# A nanobody against a bacterial helix-turn-helix protein

An arginine stands out in a loop near the start of the target, a bacterial helix-turn-helix domain protein. Beside it lies a hydrophobic patch bordered by polar residues. All structures here are models, so read every effect on binding as a prediction, not a measurement.

Target: MTTHRKRTNTDVRAEKDALYADLERGALTLGQATRRMRKIIGVSQAEYATQILKIYPRVLMAIENDRGNPTLETLEKVAKPFGLKVAFVREKPETREGEQ

Starting nanobody: QVQLQESGGGLVQAGGSLRLSCTYSGQISRLTVFGWFRQAPGKERETVATILTIVDFPQYADAVKGRFTISRDNAKDTVYLEMNSLKPEDTAVYYCASYVIRPGQPPKFNWGQGTQVTVSS

In silico complex, binder last:
Amino acid sequence: MTTHRKRTNTDVRAEKDALYADLERGALTLGQATRRMRKIIGVSQAEYATQILKIYPRVLMAIENDRGNPTLETLEKVAKPFGLKVAFVREKPETREGEQ
Amino acid sequence: QVQLQESGGGLVQAGGSLRLSCTYSGQISRLTVFGWFRQAPGKERETVATILTIVDFPQYADAVKGRFTISRDNAKDTVYLEMNSLKPEDTAVYYCASYVIRPGQPPKFNWGQGTQVTVSS
Repeated sequence: MTTHRKRTNTDVRAEKDALYADLERGALTLGQATRRMRKIIGVSQAEYATQILKIYPRVLMAIENDRGNPTLETLEKVAKPFGLKVAFVREKPETREGEQ
Repeated sequence: QVQLQESGGGLVQAGGSLRLSCTYSGQISRLTVFGWFRQAPGKERETVATILTIVDFPQYADAVKGRFTISRDNAKDTVYLEMNSLKPEDTAVYYCASYVIRPGQPPKFNWGQGTQVTVSS
């Protein structure tokens, strides 16, 4: 008997919604977000890079580890399967002034 | 095993539109890719569009980008190809197909029967 339950489309939607919520609150680095996207799909780095993103696996590995210097084009490829764009976000204000 | 049934082909004038439908049944996996392929007389079968079902991510051949749209309606177990601005060069038998992404293995396709699209001048 396996402890791993079979994932469904409803499970994937919930995982995508959680990802988008975390992105909106600024909780994830690019590498953390990229790894989450791959885990939601449920493939290895090699499969994700070659069959879905069309980038070299070493480039994906570097991105997932918050390393390297990927091009904008590469980051746009990473964003595309999840309907995302590369853009600037405002850093959240320092909480010290309003801290209770 | 996935079974596929195409419909919606026909004769249309250049500049016109058609929507093809592919109804599927049987077990699909999270890594199932659906696609539309076409074969014109005397030519090799070629990819037109694919969609990765888990995230509904479409990809298109260069020749059809901006004119064709692949989509999936999970509630109806149907994949669509909306074809706009049709050209005589788009004349072919259109096939629905599916495969599952597998580590280090070439795709193994399940094919539909095909539906004829003819675009007149």

Numbering is sequential along each chain, with no antibody scheme. Edits always change the binder, and each mutant is made from and compared with the best design so far.

## The hydrophobic patch and its borders

Is predicted binding increased, decreased or unchanged by V55W and P103S?

Result: Decreased. Binder V55, in CDR2, normally rests against target I41 and F82, and P103, in CDR3, against target E47. Tryptophan may be too bulky here, but the mutant has no reliable pose to inspect.

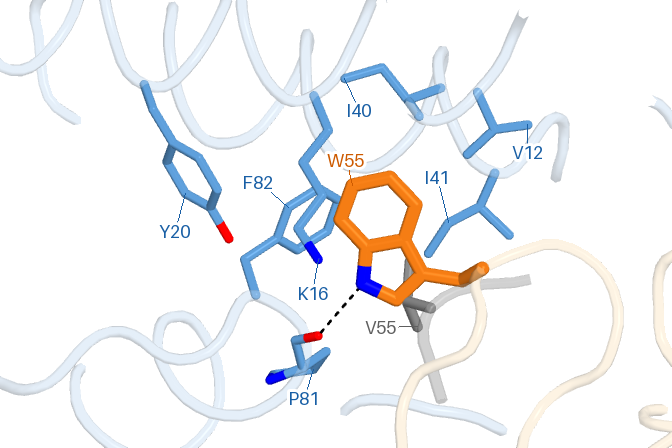
V55W near target I41 and F82, with the old side chain gray, the new one orange and target residues blue. Here and below, any dashes link polar atoms that lie close in one sampled model; some don't hold up in repeat predictions, and the text doesn't count them.

Do V55H and R102H undermine the modeled binding?

Result: Yes, severely, and no convincing pose emerges. Binder R102 only grazes target E47, so the likelier cost is a polar histidine replacing valine beside target I41 and F82.

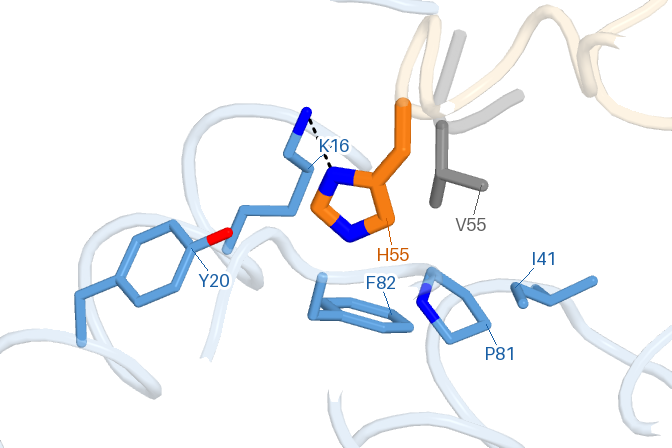
V55H near target I41, P81 and F82.

With I54M and F57I, is the binder predicted to hold on differently?

Result: Yes, it loses hold, and its placement becomes uncertain. These CDR2 edits preserve hydrophobicity but reshape the side chains meeting target V12 and I41 (binder 54) and target I52, K80 and P81 (binder 57). Shape probably matters too.

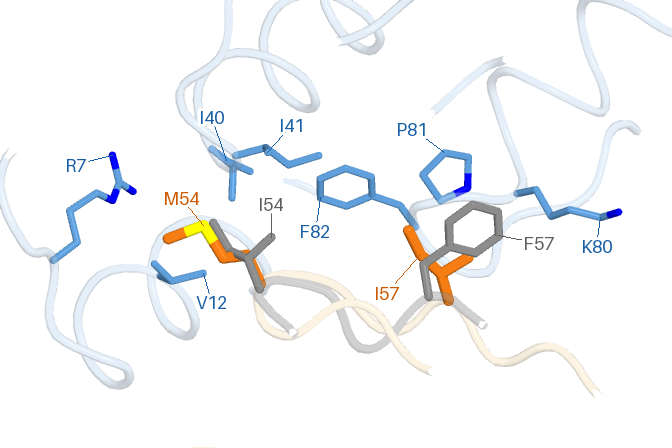
I54M and F57I near target V12, I41, K80 and P81.

## The target's R7 loop and I52

Do R30S and L52S raise, lower or preserve predicted binding?

Result: They lower it, leaving no dependable pose. Binder R30, in CDR1, lies against the like-charged target R7 and hydrogen-bonds to the backbone of target I40. Binder L52, in CDR2, covers target I52. Serines remove the repulsion but probably sacrifice packing.

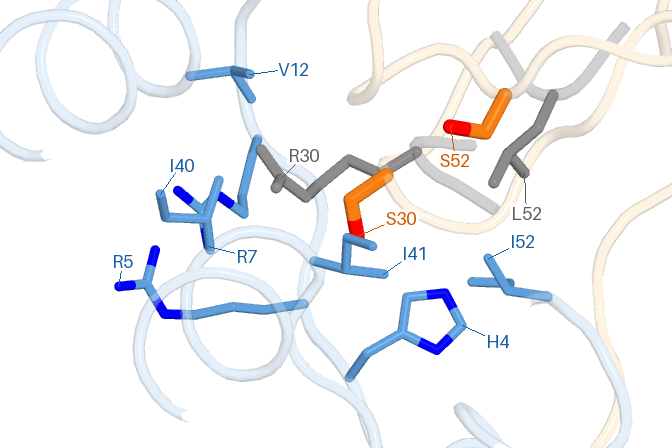
R30S and L52S near target R7, I40 and I52.

Are R30Y and L52R expected to undermine binding?

Result: Yes, greatly. The model cannot place this mutant reliably. Tyrosine removes the charge beside target R7, but arginine introduces one where leucine meets hydrophobic target I52, a plausible mismatch.

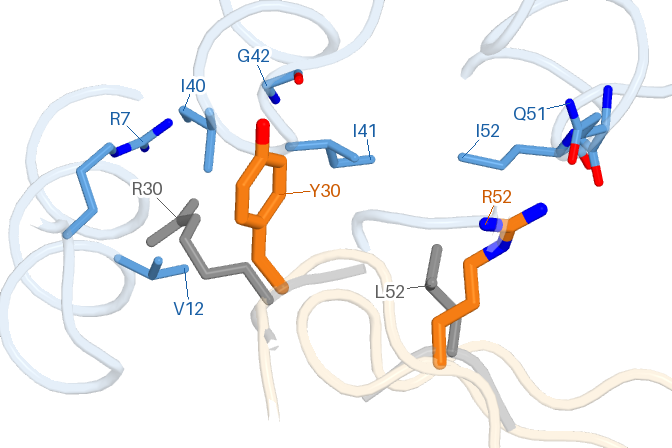
R30Y and L52R, overlaid on the earlier pose, near target R7 and I52.

Do R30L and T53V change the binder's predicted hold?

Result: Yes, it holds on better, and both edits carry forward. Binder L30 still lies against target R7, giving up the hydrogen bond to target I40 but shedding the like charge. That relief may explain the gain. Binder 53, in CDR2, has no consistent target contact either way, though it could help indirectly.

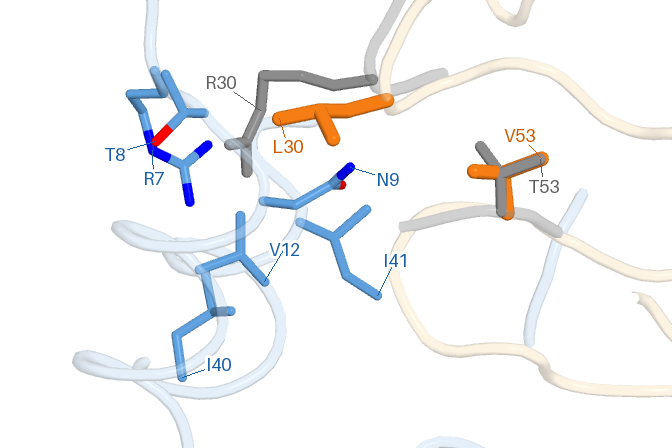
R30L and T53V near target R7, T8 and I40.

## The patch from CDR1 to CDR3

What do F57I and Y99H do to predicted binding?

Result: It decreases sharply, with no trustworthy pose. Binder Y99, in CDR3, merely brushes target Q51, so suspicion falls on losing the ring spanning target I52, K80 and P81.

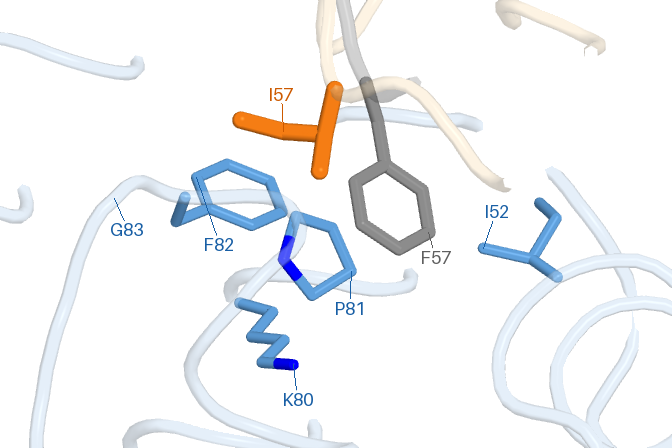
F57I, overlaid on the earlier pose, near target I52, K80 and P81.

Do L31F and Y99I undermine the modeled interface?

Result: Yes, they do. Binder 31, in CDR1, leaves target I41 and V43, and binder 99 leaves target Q51. The pose shifts, perhaps to accommodate phenylalanine, separating binder L30 from target R7 and binder F57 and I101 from target I52. New contacts with target N9, K16 and I41 do not compensate.

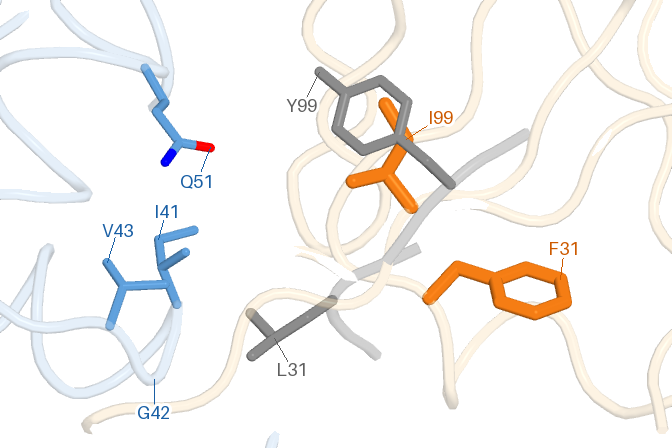
L31F and Y99I near target I41, V43 and Q51.

With L30K and L31E, does the predicted hold change?

Result: Yes, it weakens greatly, and the pose is unresolved. Lysine restores a positive charge beside target R7, while glutamate replaces the leucine against hydrophobic target I41 and V43. Either could be costly.

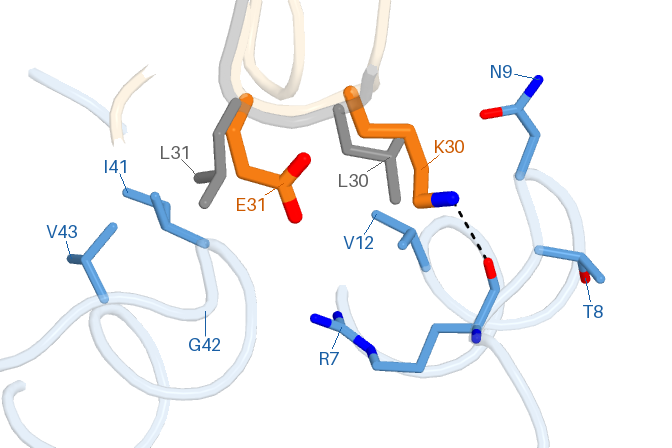
L30K and L31E near target R7, I41 and V43.

Is predicted binding increased, decreased or unchanged by F57G and I101L?

Result: Greatly decreased, with no credible pose. Glycine removes the whole side chain covering target I52, K80 and P81, probably the larger disturbance. Leucine alters the branching where CDR3 meets target Q51 and I52.

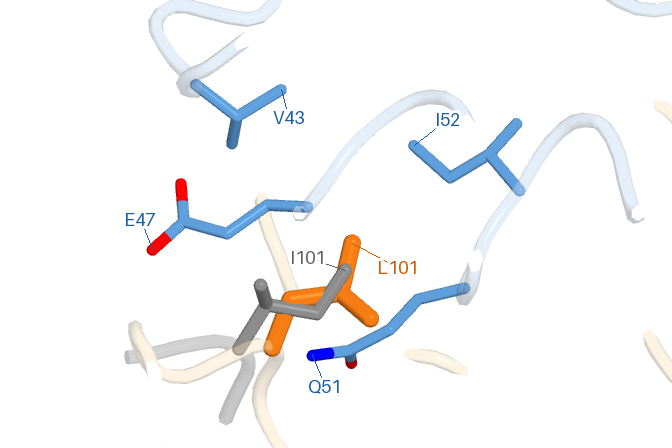
I101L near target E47, Q51 and I52.

## Around target F82 and E47

Are I54W and V55M predicted to undermine binding?

Result: Yes. Binder W54 keeps target V12 and I41, adds K16, I40 and F82, and hydrogen-bonds to the target's P81 backbone. However, binder M55 keeps F82 while losing I41 and P81, and binder L30 moves from target R7 to V12. Even with binder Q59 reaching target I52 and K54, wider contact apparently fails to replace the earlier fit.

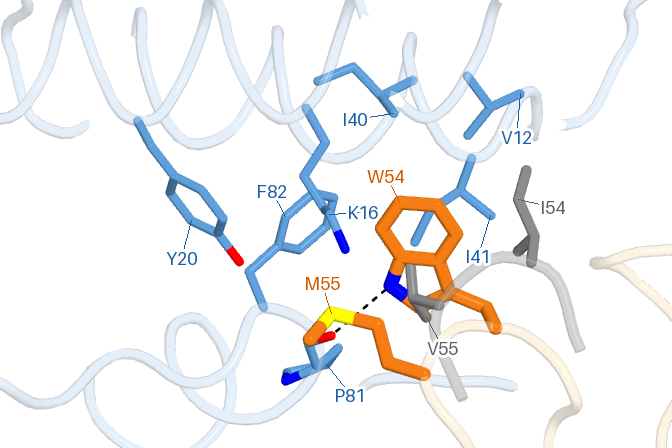
I54W and V55M near target V12, I41, P81 and F82.

Do L52I and P103G alter the predicted hold?

Result: Yes, the binder loses hold. Its residue 52 still meets target I52. Binder G103 trades packing on target E47 for a backbone hydrogen bond, and binder R102 gains one to target Q51, but binder V55 leaves target P81. That loss, or glycine's flexibility, may outweigh the new bonds.

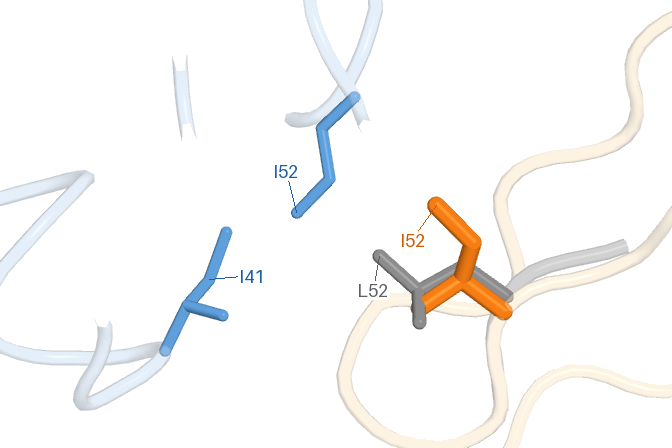
L52I near target I41 and I52.

How do Y99R and P103Y affect predicted binding?

Result: It decreases sharply. Binder R99 gains a hydrogen bond to target Q51, and binder Y103 adds a backbone hydrogen bond to target E47 while still resting against it. These contacts do not explain the drop.

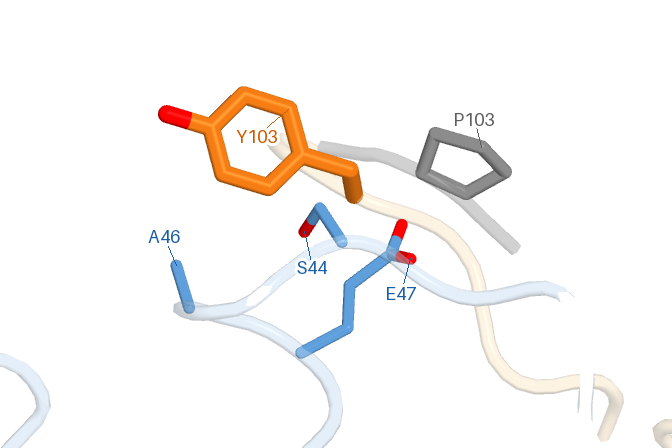
P103Y near target S44, A46 and E47.

## The aliphatic contacts of CDR1 and CDR2

Do L52S and V55I undermine the modeled binding?

Result: Yes, badly, leaving the pose uncertain. Isoleucine adds one carbon beside target I41, P81 and F82. Serine, the more drastic change, strips hydrophobic cover from target I52.

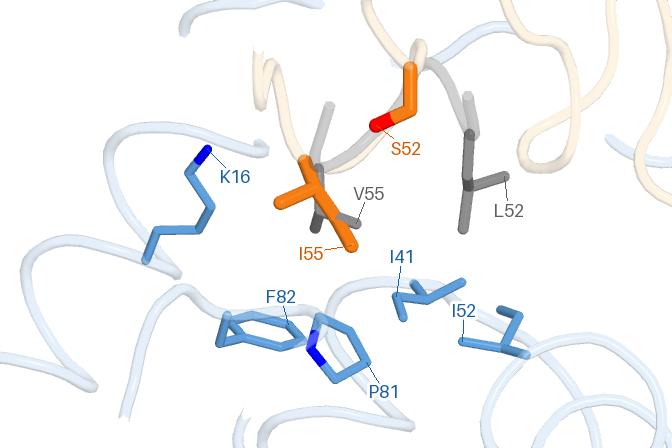
L52S and V55I near target I41, I52 and F82.

With L30I and R102Q, is the hold expected to differ?

Result: Yes, it is much weaker, with no settled pose. Isoleucine changes the branching beside target R7, and glutamine removes a positive charge near target E47. The earlier contacts offer little explanation for so large a loss.

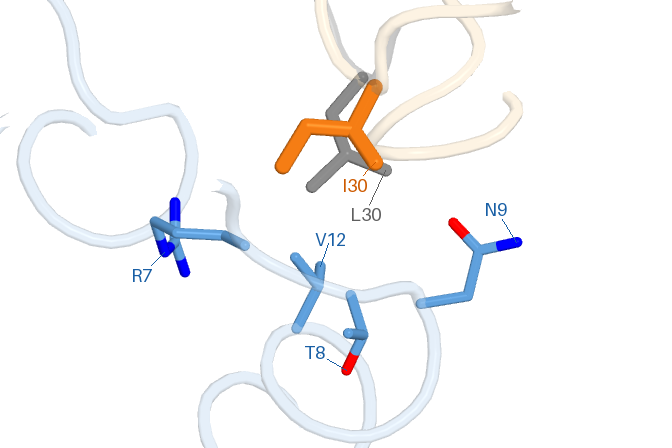
L30I near target R7, T8 and N9.

Do L52N and I54V raise, lower or preserve predicted binding?

Result: They lower it greatly, and no reliable pose appears. Asparagine brings a polar group toward target I52, and valine shortens the reach toward target V12 and I41. Both plausibly weaken hydrophobic packing.

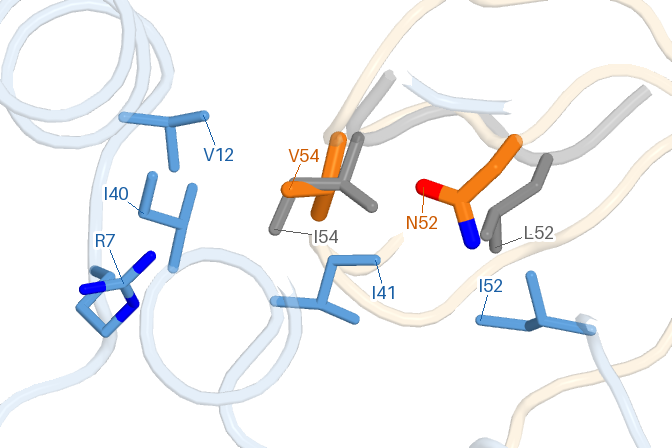
L52N and I54V near target V12, I41 and I52.

## Target P81 and the E47–Q51 edge

Are V55I and P103R expected to undermine binding?

Result: No, they build on the best design so far, and both carry forward. Binder I55 retains target I41, P81 and F82, perhaps filling the space more fully. Binder R103 exchanges packing on target E47 for a backbone hydrogen bond. Their opposite charges may help, though no salt bridge is modeled. Neither edit is tested alone, but the earlier loss with V55I now points toward its partner, L52S.

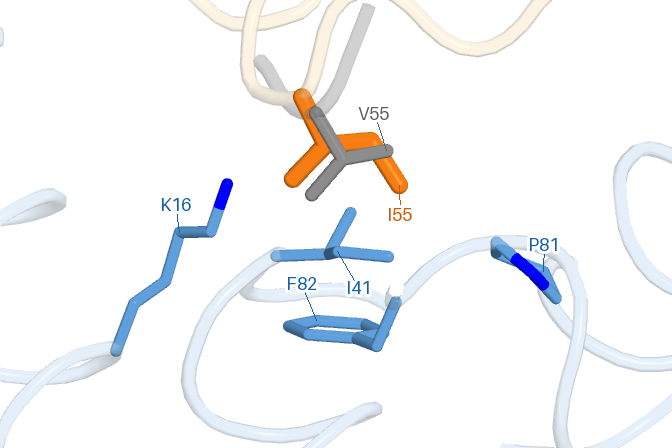
V55I near target I41, P81 and F82.

Do V33I and F57Y change the predicted hold?

Result: Yes, the binder holds on better, and both edits carry forward. Binder Y57 preserves the ring's contacts with target I52, K80 and P81. Binder 33, in CDR1, previously without steady contact, now grazes target Q51. Binder Y99 settles against target Q51, and binder Q59 hydrogen-bonds to the target's I52 backbone. The pair seems to tighten this edge.

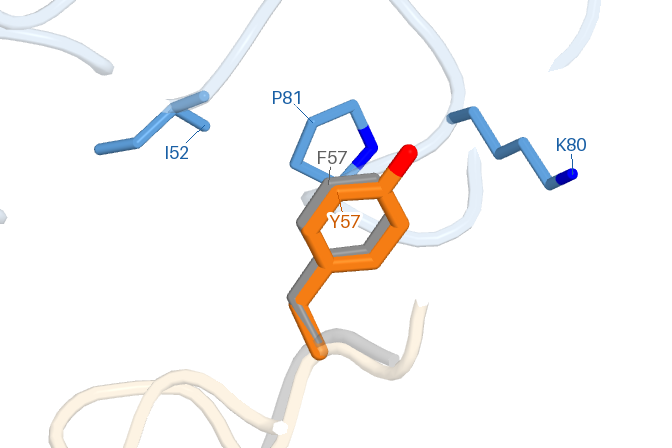
F57Y near target I52, K80 and P81.

Is predicted binding increased, decreased or unchanged by L31Y and I101V?

Result: Greatly decreased. Binder Y31 abandons target I41 and V43 to hydrogen-bond with R7. Binder V101 loses target I52 and only skims V43, E47 and Q51. Binder Y99 releases target Q51, and binder Q59 shifts its backbone partner from target I52 to Q51. New packing on target N9 and I41 apparently cannot offset these losses.

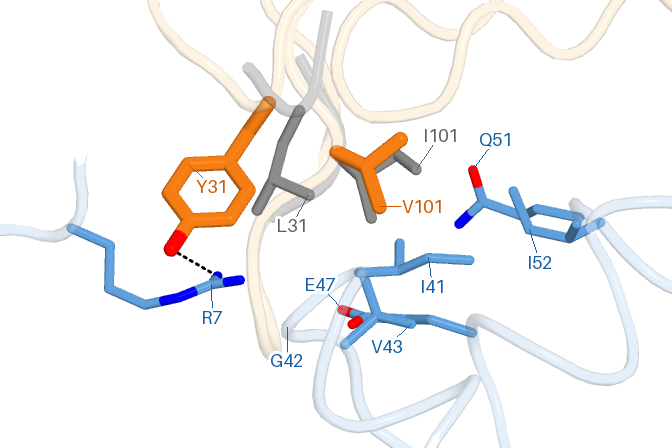
L31Y and I101V near target R7, I41, V43 and I52.

## What this target wants

The best design overall combines R30L, V33I, T53V, V55I, F57Y and P103R. It has a confidently modeled interface and is predicted to bind far better than the start.

Final nanobody: QVQLQESGGGLVQAGGSLRLSCTYSGQISLLTIFGWFRQAPGKERETVATILVIIDYPQYADAVKGRFTISRDNAKDTVYLEMNSLKPEDTAVYYCASYVIRRGQPPKFNWGQGTQVTVSS

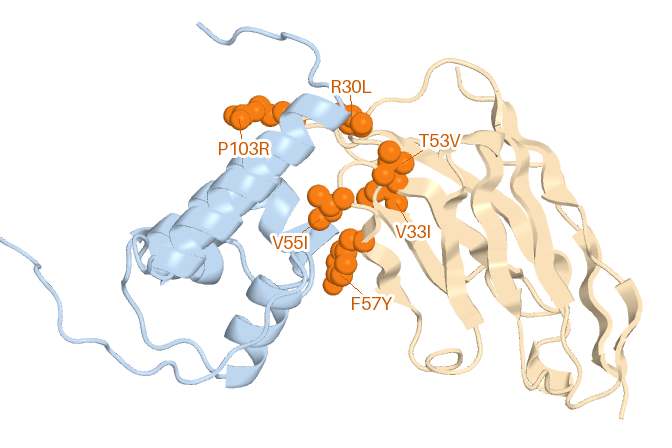
The final complex, with the target pale blue, the binder pale orange and side chains that differ from the start as orange spheres.

Because edits come in pairs, preferences at single positions are inferences. The predictions favor aliphatic side chains over the target's hydrophobic patch: binder L31 on I41 and V43, binder I54 and I55 across V12, I41, P81 and F82, and binder L52 and I101 on I52. They also favor an aromatic ring at binder 57, spanning target I52, K80 and P81, and leucine at binder 30, beside target R7 and T8.

Polar contacts suit the edge, where binder Q59 bonds to the target's I52 backbone, binder Y99 to target Q51, and the backbone of binder R103 and G104 to target E47.

The predictions discourage positive charge at binder 30, rings at 31 or 55, polar residues at 31 or 52, resizing 54 and losing the ring at 57. Above all, they discourage trading established hydrophobic packing for extra hydrogen bonds.